The target is a DUF3783 domain-containing protein from Shuttleworthia.

Target sequence: MTRKLLLFCVDQDRLREIRRLAQRMDIEVVRIERPGYWQKLGYLAKMTGFTEESRVYMGAEFPEEMMLMVGFGSRDLDWFLAAWKETGLPPVRLKAMATQTNLQWSPVALFQELFEEDRQMRFGS

Starting nanobody, numbered sequentially rather than by an antibody scheme: EVQLQASGGGFVQPGGSLRLSCAASGYILRLSGMGWFRQAPGKEREFVSAISADEGGTTYYADSVKGRFTISRDNSKNTVYLQMNSLRAEDTATYYCAPAAYDRDSNKFVAVGYWGQGTQVTVSS

Backbone model:
């Protein structure tokens, strides 16, 4: 399976930096724009078995960037994050590996989940 | 757990005013459009009003309420409001709030996800 990064709320300079790293590791990078924020993540990742959503996203841009790693095994993840750290680039704080479960979610649903998890780790138990 | 709580209904004379509130918990309000829908006994639910979360907050109204109802949102309180003025007997219904989207296939505003508990509005002499 081709490894992909789906990126949300990433500006052009940030996108260029991430693409440079991903290219060295043979990882495809796809920036998802707001009109796609109701689509299933599996649809956005161009996986078979997902249909296009007809509902238009009427929400604002996410308040921060988010990254979904599709097709990564745990060893892939370790090497990717280590390579990222070596570049000195700031990390993407809200990130997840794609799973059979979350590929059925929209970007909105994923963002809400990661945002709340991050908030709890920083301000709660 | 996302919860939407509609409140502010009641009994009012024709020409009167009511203000409905829709408080969201576990939901980042700016990550969707929000809408009000209503259902009178024996009738199907119908669109009343919607507000987008984009900069400026574009508002939409059913023709039957235009000029009388005003939708607004307060992101600091995670709440959407519907100010209803010049109420008429035909406005009698249970009012529901929900995340809303414009559906390109049906050319209608539709609820996308949770239908909060409704609040009853009764307009009678």
């Amino acid at each position: 399976m081709t490894r992909k990064l789906l990126l949300f709320c990433v500006d052009q300079d940030r996108l260029r930096e991430i693409r440079r790293l991903a290219q060295r590791m043979d990882i495809e990078v796809v920036r998802i724009e707001r009109p796609g924020y109701w689509q299933k993540l599996g649809y956005l990742a161009k996986m078979t078995g997902f249909t296009e959503e007809s509902r238009v996203y009427m929400g604002a841009e996410f308040p921060e960037e988010m990254m979904l790693m599709v097709g990564f095994g745990s060893r892939d993840l370790d090497w990717f994050l280590a390579a990222w750290k070596e570049t000195g680039l700031p990390p993407v704080r809200l990130k997840a590996m794609a799973t059979q479960t979350n590929l059925q979610w929209s970007p909105v649903a994923l963002f809400q989940e990661l945002f709340e998890e991050d908030r709890q780790m920083r301000f709660g138990s | 757990e996302v919860q939407l709580q509609a409140s502010g209904g009641g009994f009012v004379q024709p020409g009167g005013s009511l203000r409905l509130s829709c408080a969201a918990s576990g939901y980042i309000l700016r990550l969707s459009g929000m809408g009000w829908f209503r259902q009178a006994p024996g009738k199907e639910r119908e669109f009343v009003s919607a507000i987008s979360a984009d900069e400026g907050g574009t508002t939409y109204y059913a023709d039957s309420v235009k000029g009388r109802f005003t939708i607004s949102r307060d992101n600091s309180k995670n709440t959407v409001y519907l100010q209803m003025n010049s109420l008429r007997a035909e406005d009698t219904a249970t009012y529901y709030c929900a995340p809303a989207a414009y559906d390109r296939d049906s050319n209608k505003f539709v609820a996308v996800g949770y239908w909060g508990q409704g609040t009853q509005v009764t307009v009678s002499s």

All structures and outcomes here are computed predictions, and none has been measured in the laboratory.

What does D103T do in the binder's CDR3, where Asp103 hydrogen-bonds to the target's Ser54 and rests against its Arg55?

Result: The variant is predicted to bind more weakly, so the starting design remains the incumbent. No reliable bound arrangement emerges, leaving the new contacts unknown. Threonine may be a poor substitute for a carboxylate that can accept a hydrogen bond beside a positive arginine.

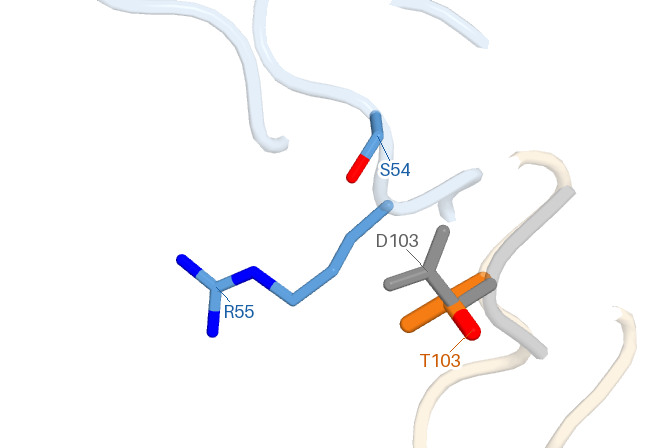
D103T beside target Ser54 and Arg55, with the old side chain in gray, the new one in orange and target residues in blue. Each close-up shows one of several predicted models, with close polar atoms joined by dashes; the discussion ignores those that don't recur across predictions.

Binder Ala100, also in CDR3, only grazes Met58 in a target loop. How does A100V fare?

Result: This variant is predicted to bind more tightly and becomes the incumbent. Val100 packs against target Met58, suggesting that its extra methyl groups fill a small gap beside the nonpolar methionine.

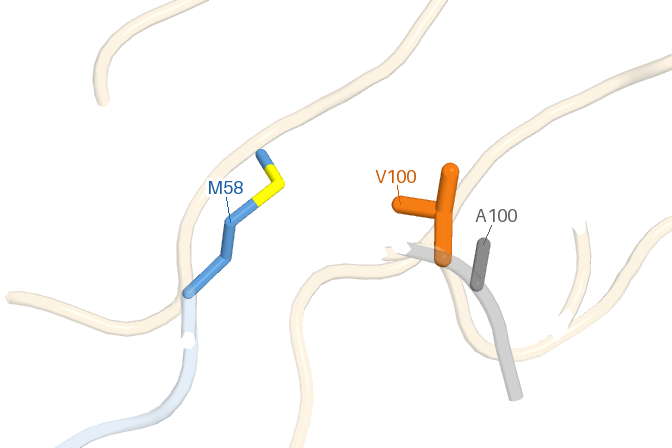
A100V with target Met58.

What follows from L31I in CDR1, where the binder's leucine lies against target Phe62 and the helix residues Val108 and Gln112?

Result: Predicted binding is weaker, and Leu31 stays. Ile31 merely brushes target Tyr57, Gly59, Ala60 and Glu61. Binder Tyr27 gains contact with target Phe111, but binder Arg30 loses its backbone hydrogen bond to target Ala60, and binder Ser52 leaves target Met58. Branching closer to the backbone probably changes how CDR1 sits, even though the side chain is no larger.

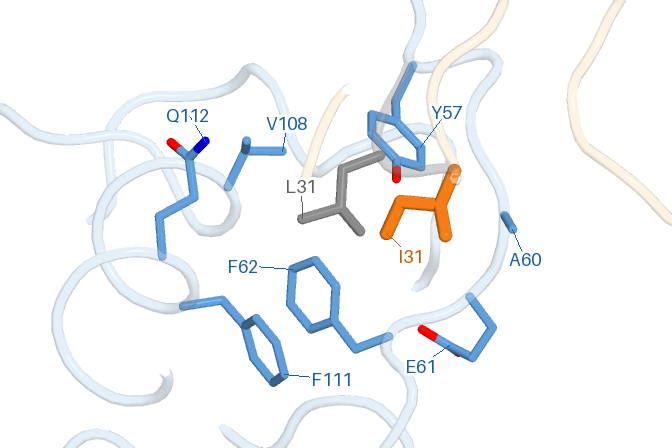
L31I among target residues including Ala60, Phe62, Val108 and Gln112.

Arg30 in the binder's CDR1 shares a backbone hydrogen bond with target Ala60. What happens with R30V?

Result: The variant is predicted to bind more weakly and is set aside. Val30 hardly reaches target Ala60, while binder Leu31 gains backbone hydrogen bonds to that residue and target Tyr57. Binder Ser52 loses contact with target Met58. The replacement seems to shift the loop, so a side chain may matter even where the contact runs through the backbone.

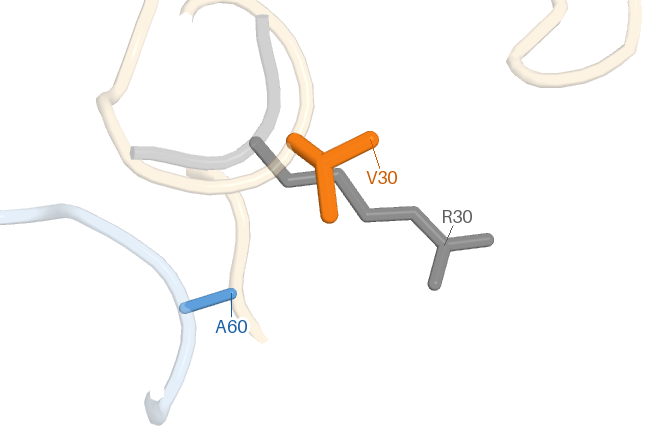
R30V with target Ala60.

What is the effect of A101E, which puts a glutamate where the binder's CDR3 alanine rests on target Arg55?

Result: Binding is predicted to be far weaker, and Ala101 is retained. The variant cannot be placed on the target with confidence. Although glutamate could in principle pair with arginine, there may be too little room here for a larger, charged group.

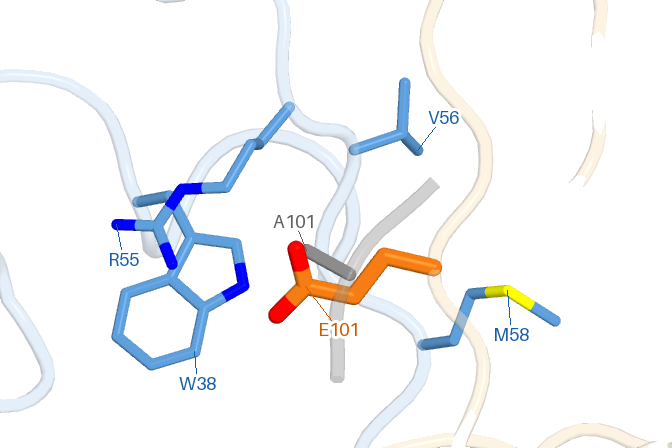
A101E with target Trp38, Arg55, Val56 and Met58.

Binder Gly33 in CDR1 lightly touches target Met58 and Gly59. How does G33D compare with the incumbent?

Result: It is predicted to bind far more weakly and is dropped. There is no dependable model of its contacts. One plausible cost is pressing a charge, which prefers water, against the target's methionine.

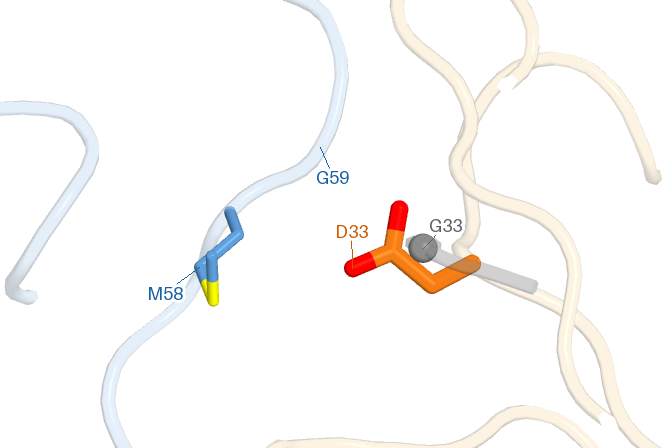
G33D with target Met58 and Gly59.

What does D103T do now that the binder carries Val100, with Asp103 still hydrogen-bonded to target Ser54?

Result: In this background the variant is predicted to bind far more weakly, so Asp103 stays. Again the complex has no trustworthy arrangement. Setbacks in both backgrounds suggest that threonine's hydroxyl cannot reproduce the geometry or charge of aspartate here.

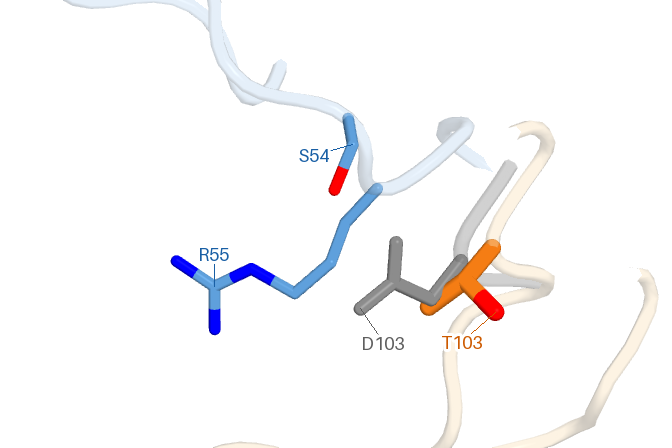
D103T with target Ser54 and Arg55.

The binder's small, polar Ser32 in CDR1 skims target Tyr57, Met58 and Gly59. What comes of S32L?

Result: Tighter binding is predicted, and Leu32 joins Val100 in the incumbent. The leucine nestles against target Trp38, Tyr57 and Val108, probably covering a hydrophobic patch that serine leaves open.

Neighboring contacts rearrange too. Binder Tyr27 and Ile28 gain contact with target Phe115 and Val108, respectively, and binder Leu31 gains a backbone hydrogen bond to target Tyr57 while leaving target Phe62. The backbone bond from binder Arg30 to target Ala60 disappears, as does the contact of binder Ser52 with target Met58.

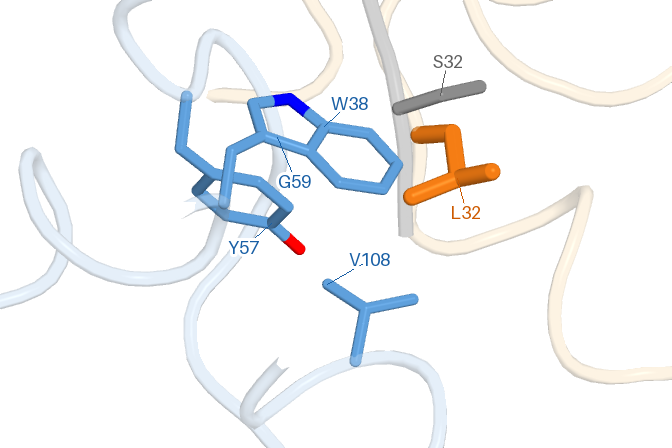
S32L with target Trp38, Tyr57, Gly59 and Val108.

How does the design respond to Y102L in CDR3, where the backbone of binder Tyr102 hydrogen-bonds to that of target Val56?

Result: The variant is predicted to bind more weakly, and Tyr102 is kept. The backbone bond survives, but binder Leu31, Leu32 and Ala53 lose their respective contacts with target Phe111, Val108 and Ala60. The aromatic ring may help hold the other binding loops in position.

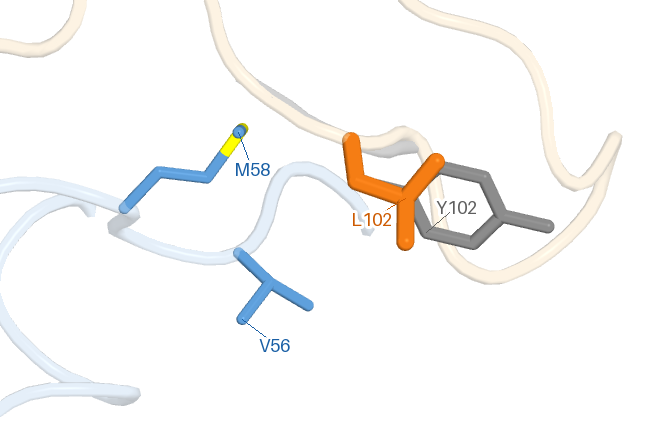
Y102L with target Val56 and Met58.

Val112 in the binder's CDR3 sits against target Trp38. What does V112W change?

Result: Predicted binding weakens, so the incumbent stands. Trp112 still meets target Trp38 but finds no new partner, and binder Leu31 loses contact with target Phe111. The larger ring may nudge the binder away from its fit on the helix.

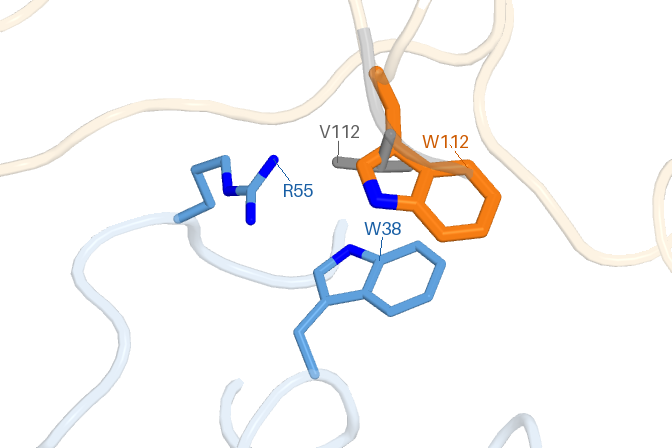
V112W with target Trp38 and Arg55.

What about A101D, which places a shorter acid than glutamate where binder Ala101 contacts target Arg55?

Result: This variant is predicted to bind far more weakly and is discarded. Its position on the target is uncertain. With both acids faring badly, the site probably needs a small, uncharged residue, although these variants do not separate size from charge.

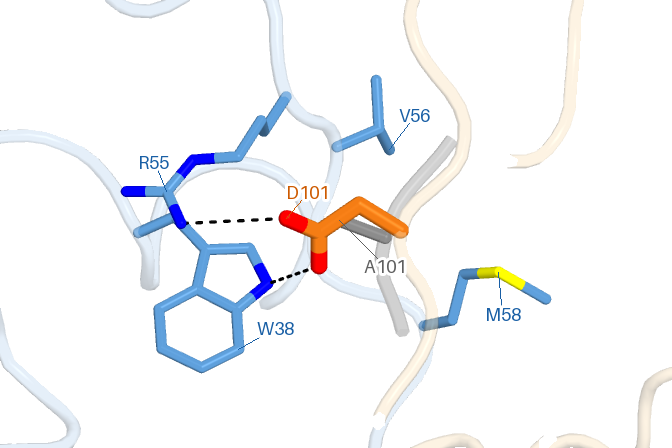
A101D with target Trp38, Arg55, Val56 and Met58.

Binder Phe109 in CDR3 lays its ring against target Met58. How does F109W fare?

Result: Weaker binding is predicted, and Phe109 remains. Trp109 keeps the methionine contact, but binder Val100 loses its own. Binder Leu32 also parts from target Val108, and the salt bridge between binder Arg104 and target Glu52 breaks. The bulkier ring likely crowds the group around the methionine, with effects that spread outward.

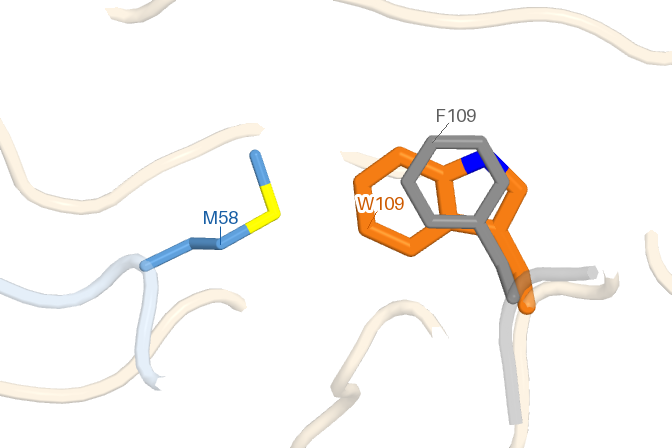
F109W with target Met58.

What happens when G33A adds a methyl group to binder Gly33, which makes only glancing contact with target Met58 and Gly59?

Result: The variant is predicted to bind more tightly and becomes the incumbent, carrying Leu32 and Val100 with it. Ala33 now packs against target Met58, while binder Val100 eases away from it. A small nonpolar group appears to suit a space that aspartate does not, and alanine may also steady the backbone.

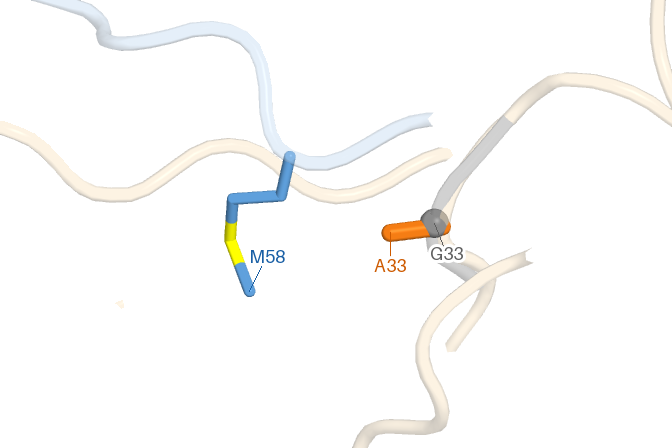
G33A with target Met58.

Leu29 in the binder's CDR1 has no lasting contact with the target. What does L29F do?

Result: Predicted binding is essentially unchanged, and the incumbent keeps Leu29. Phe29 finds no steady partner either, which probably explains why the replacement matters so little.

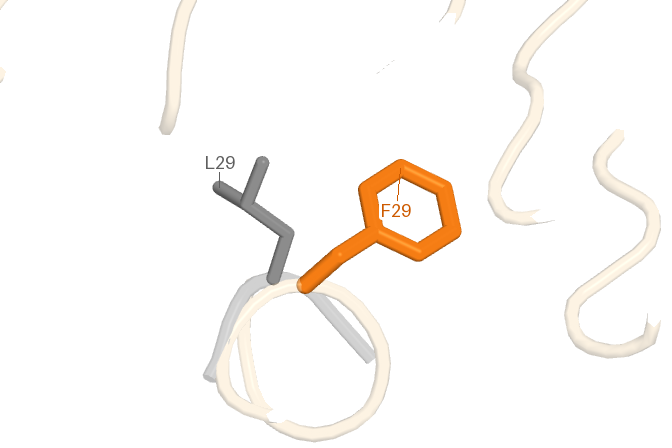
L29F, with no target residue close enough to be drawn.

What is the effect of D105S in CDR3, where binder Asp105 leans on target Ser54?

Result: The variant is predicted to bind about as tightly as the incumbent and is not adopted. Ser105 forms a hydrogen bond to target Ser54. That bond may simply replace one with water, bringing little net benefit.

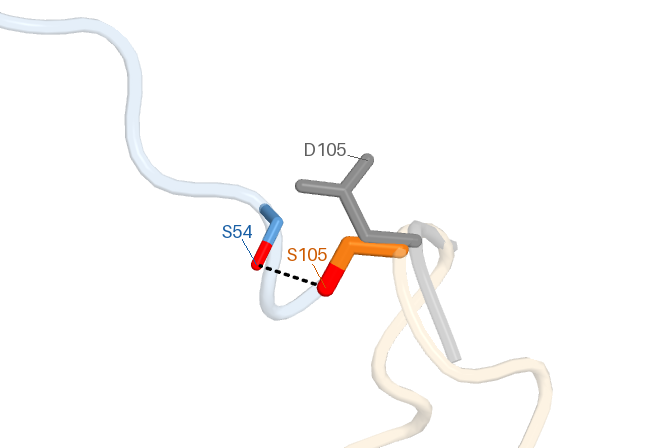
D105S with target Ser54.

Binder Val100 in CDR3 now only brushes target Met58. How does V100K compare?

Result: It is predicted to bind far more weakly, so Val100 stays. Lys100 does lie against target Met58, and binder Pro99 gains contact with target Trp38, but the binder's framework residue Tyr60 loses the methionine. The contacts alone do not explain so large a drop. Partly burying a positive charge in nonpolar surroundings is a possible cause.

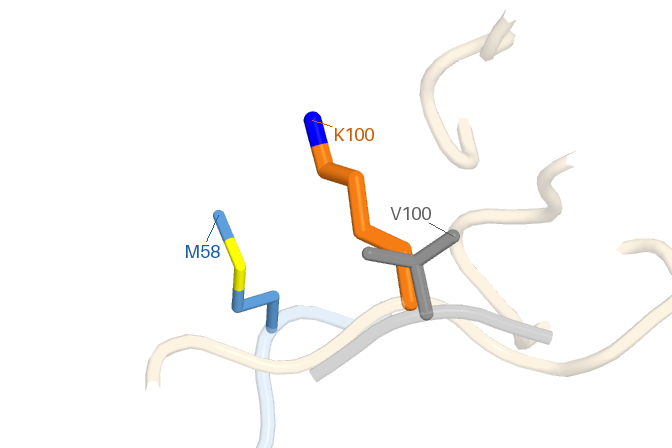
V100K with target Met58.

Which design is best overall?

It is S32L+G33A+A100V, which is predicted to bind far more tightly than the starting nanobody. Confidence in its modelled interface is moderate.

Final sequence: EVQLQASGGGFVQPGGSLRLSCAASGYILRLLAMGWFRQAPGKEREFVSAISADEGGTTYYADSVKGRFTISRDNSKNTVYLQMNSLRAEDTATYYCAPVAYDRDSNKFVAVGYWGQGTQVTVSS

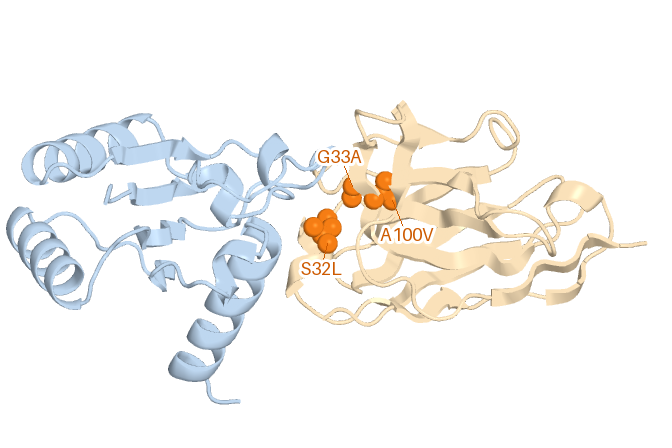
The whole final complex, with the target in pale blue, the binder in pale orange and the side chains that differ from the start as orange spheres.

What does this target want from a binder?

The predictions favor closely fitted, uncharged side chains around target Met58. Binder Ala33, Tyr60, Tyr102 and Phe109 surround it, with Val100 nearby. In CDR1, they favor Leu32 against target Trp38 and Tyr57, and Leu31 against target Pro63 and Phe111, with backbone bonds to target Tyr57 and Ala60. Binder Tyr27 and Ile28 add contact with the target helix, though no variant tests them.

Along the target loop from Glu52 to Val56, the predictions favor keeping a small Ala101 against target Arg55, an Asp103 that hydrogen-bonds to target Ser54, and an aromatic Tyr102 whose backbone pairs with target Val56. Binder Arg104, also untested, supplies a salt bridge to target Glu52 and hydrogen bonds to the loop's backbone.

The replacements to avoid in the binder, by these predictions, are above all acids at positions 33 and 101, lysine at 100 and threonine at 103. Tryptophan at 109 or 112, leucine at 102 and the beta-branched residues tried at 30 and 31 are also disfavored, while the replacements tried at 29 and 105 make little difference. Each predicted gain comes from giving a small residue that scarcely reaches the target a somewhat larger, nonpolar side chain.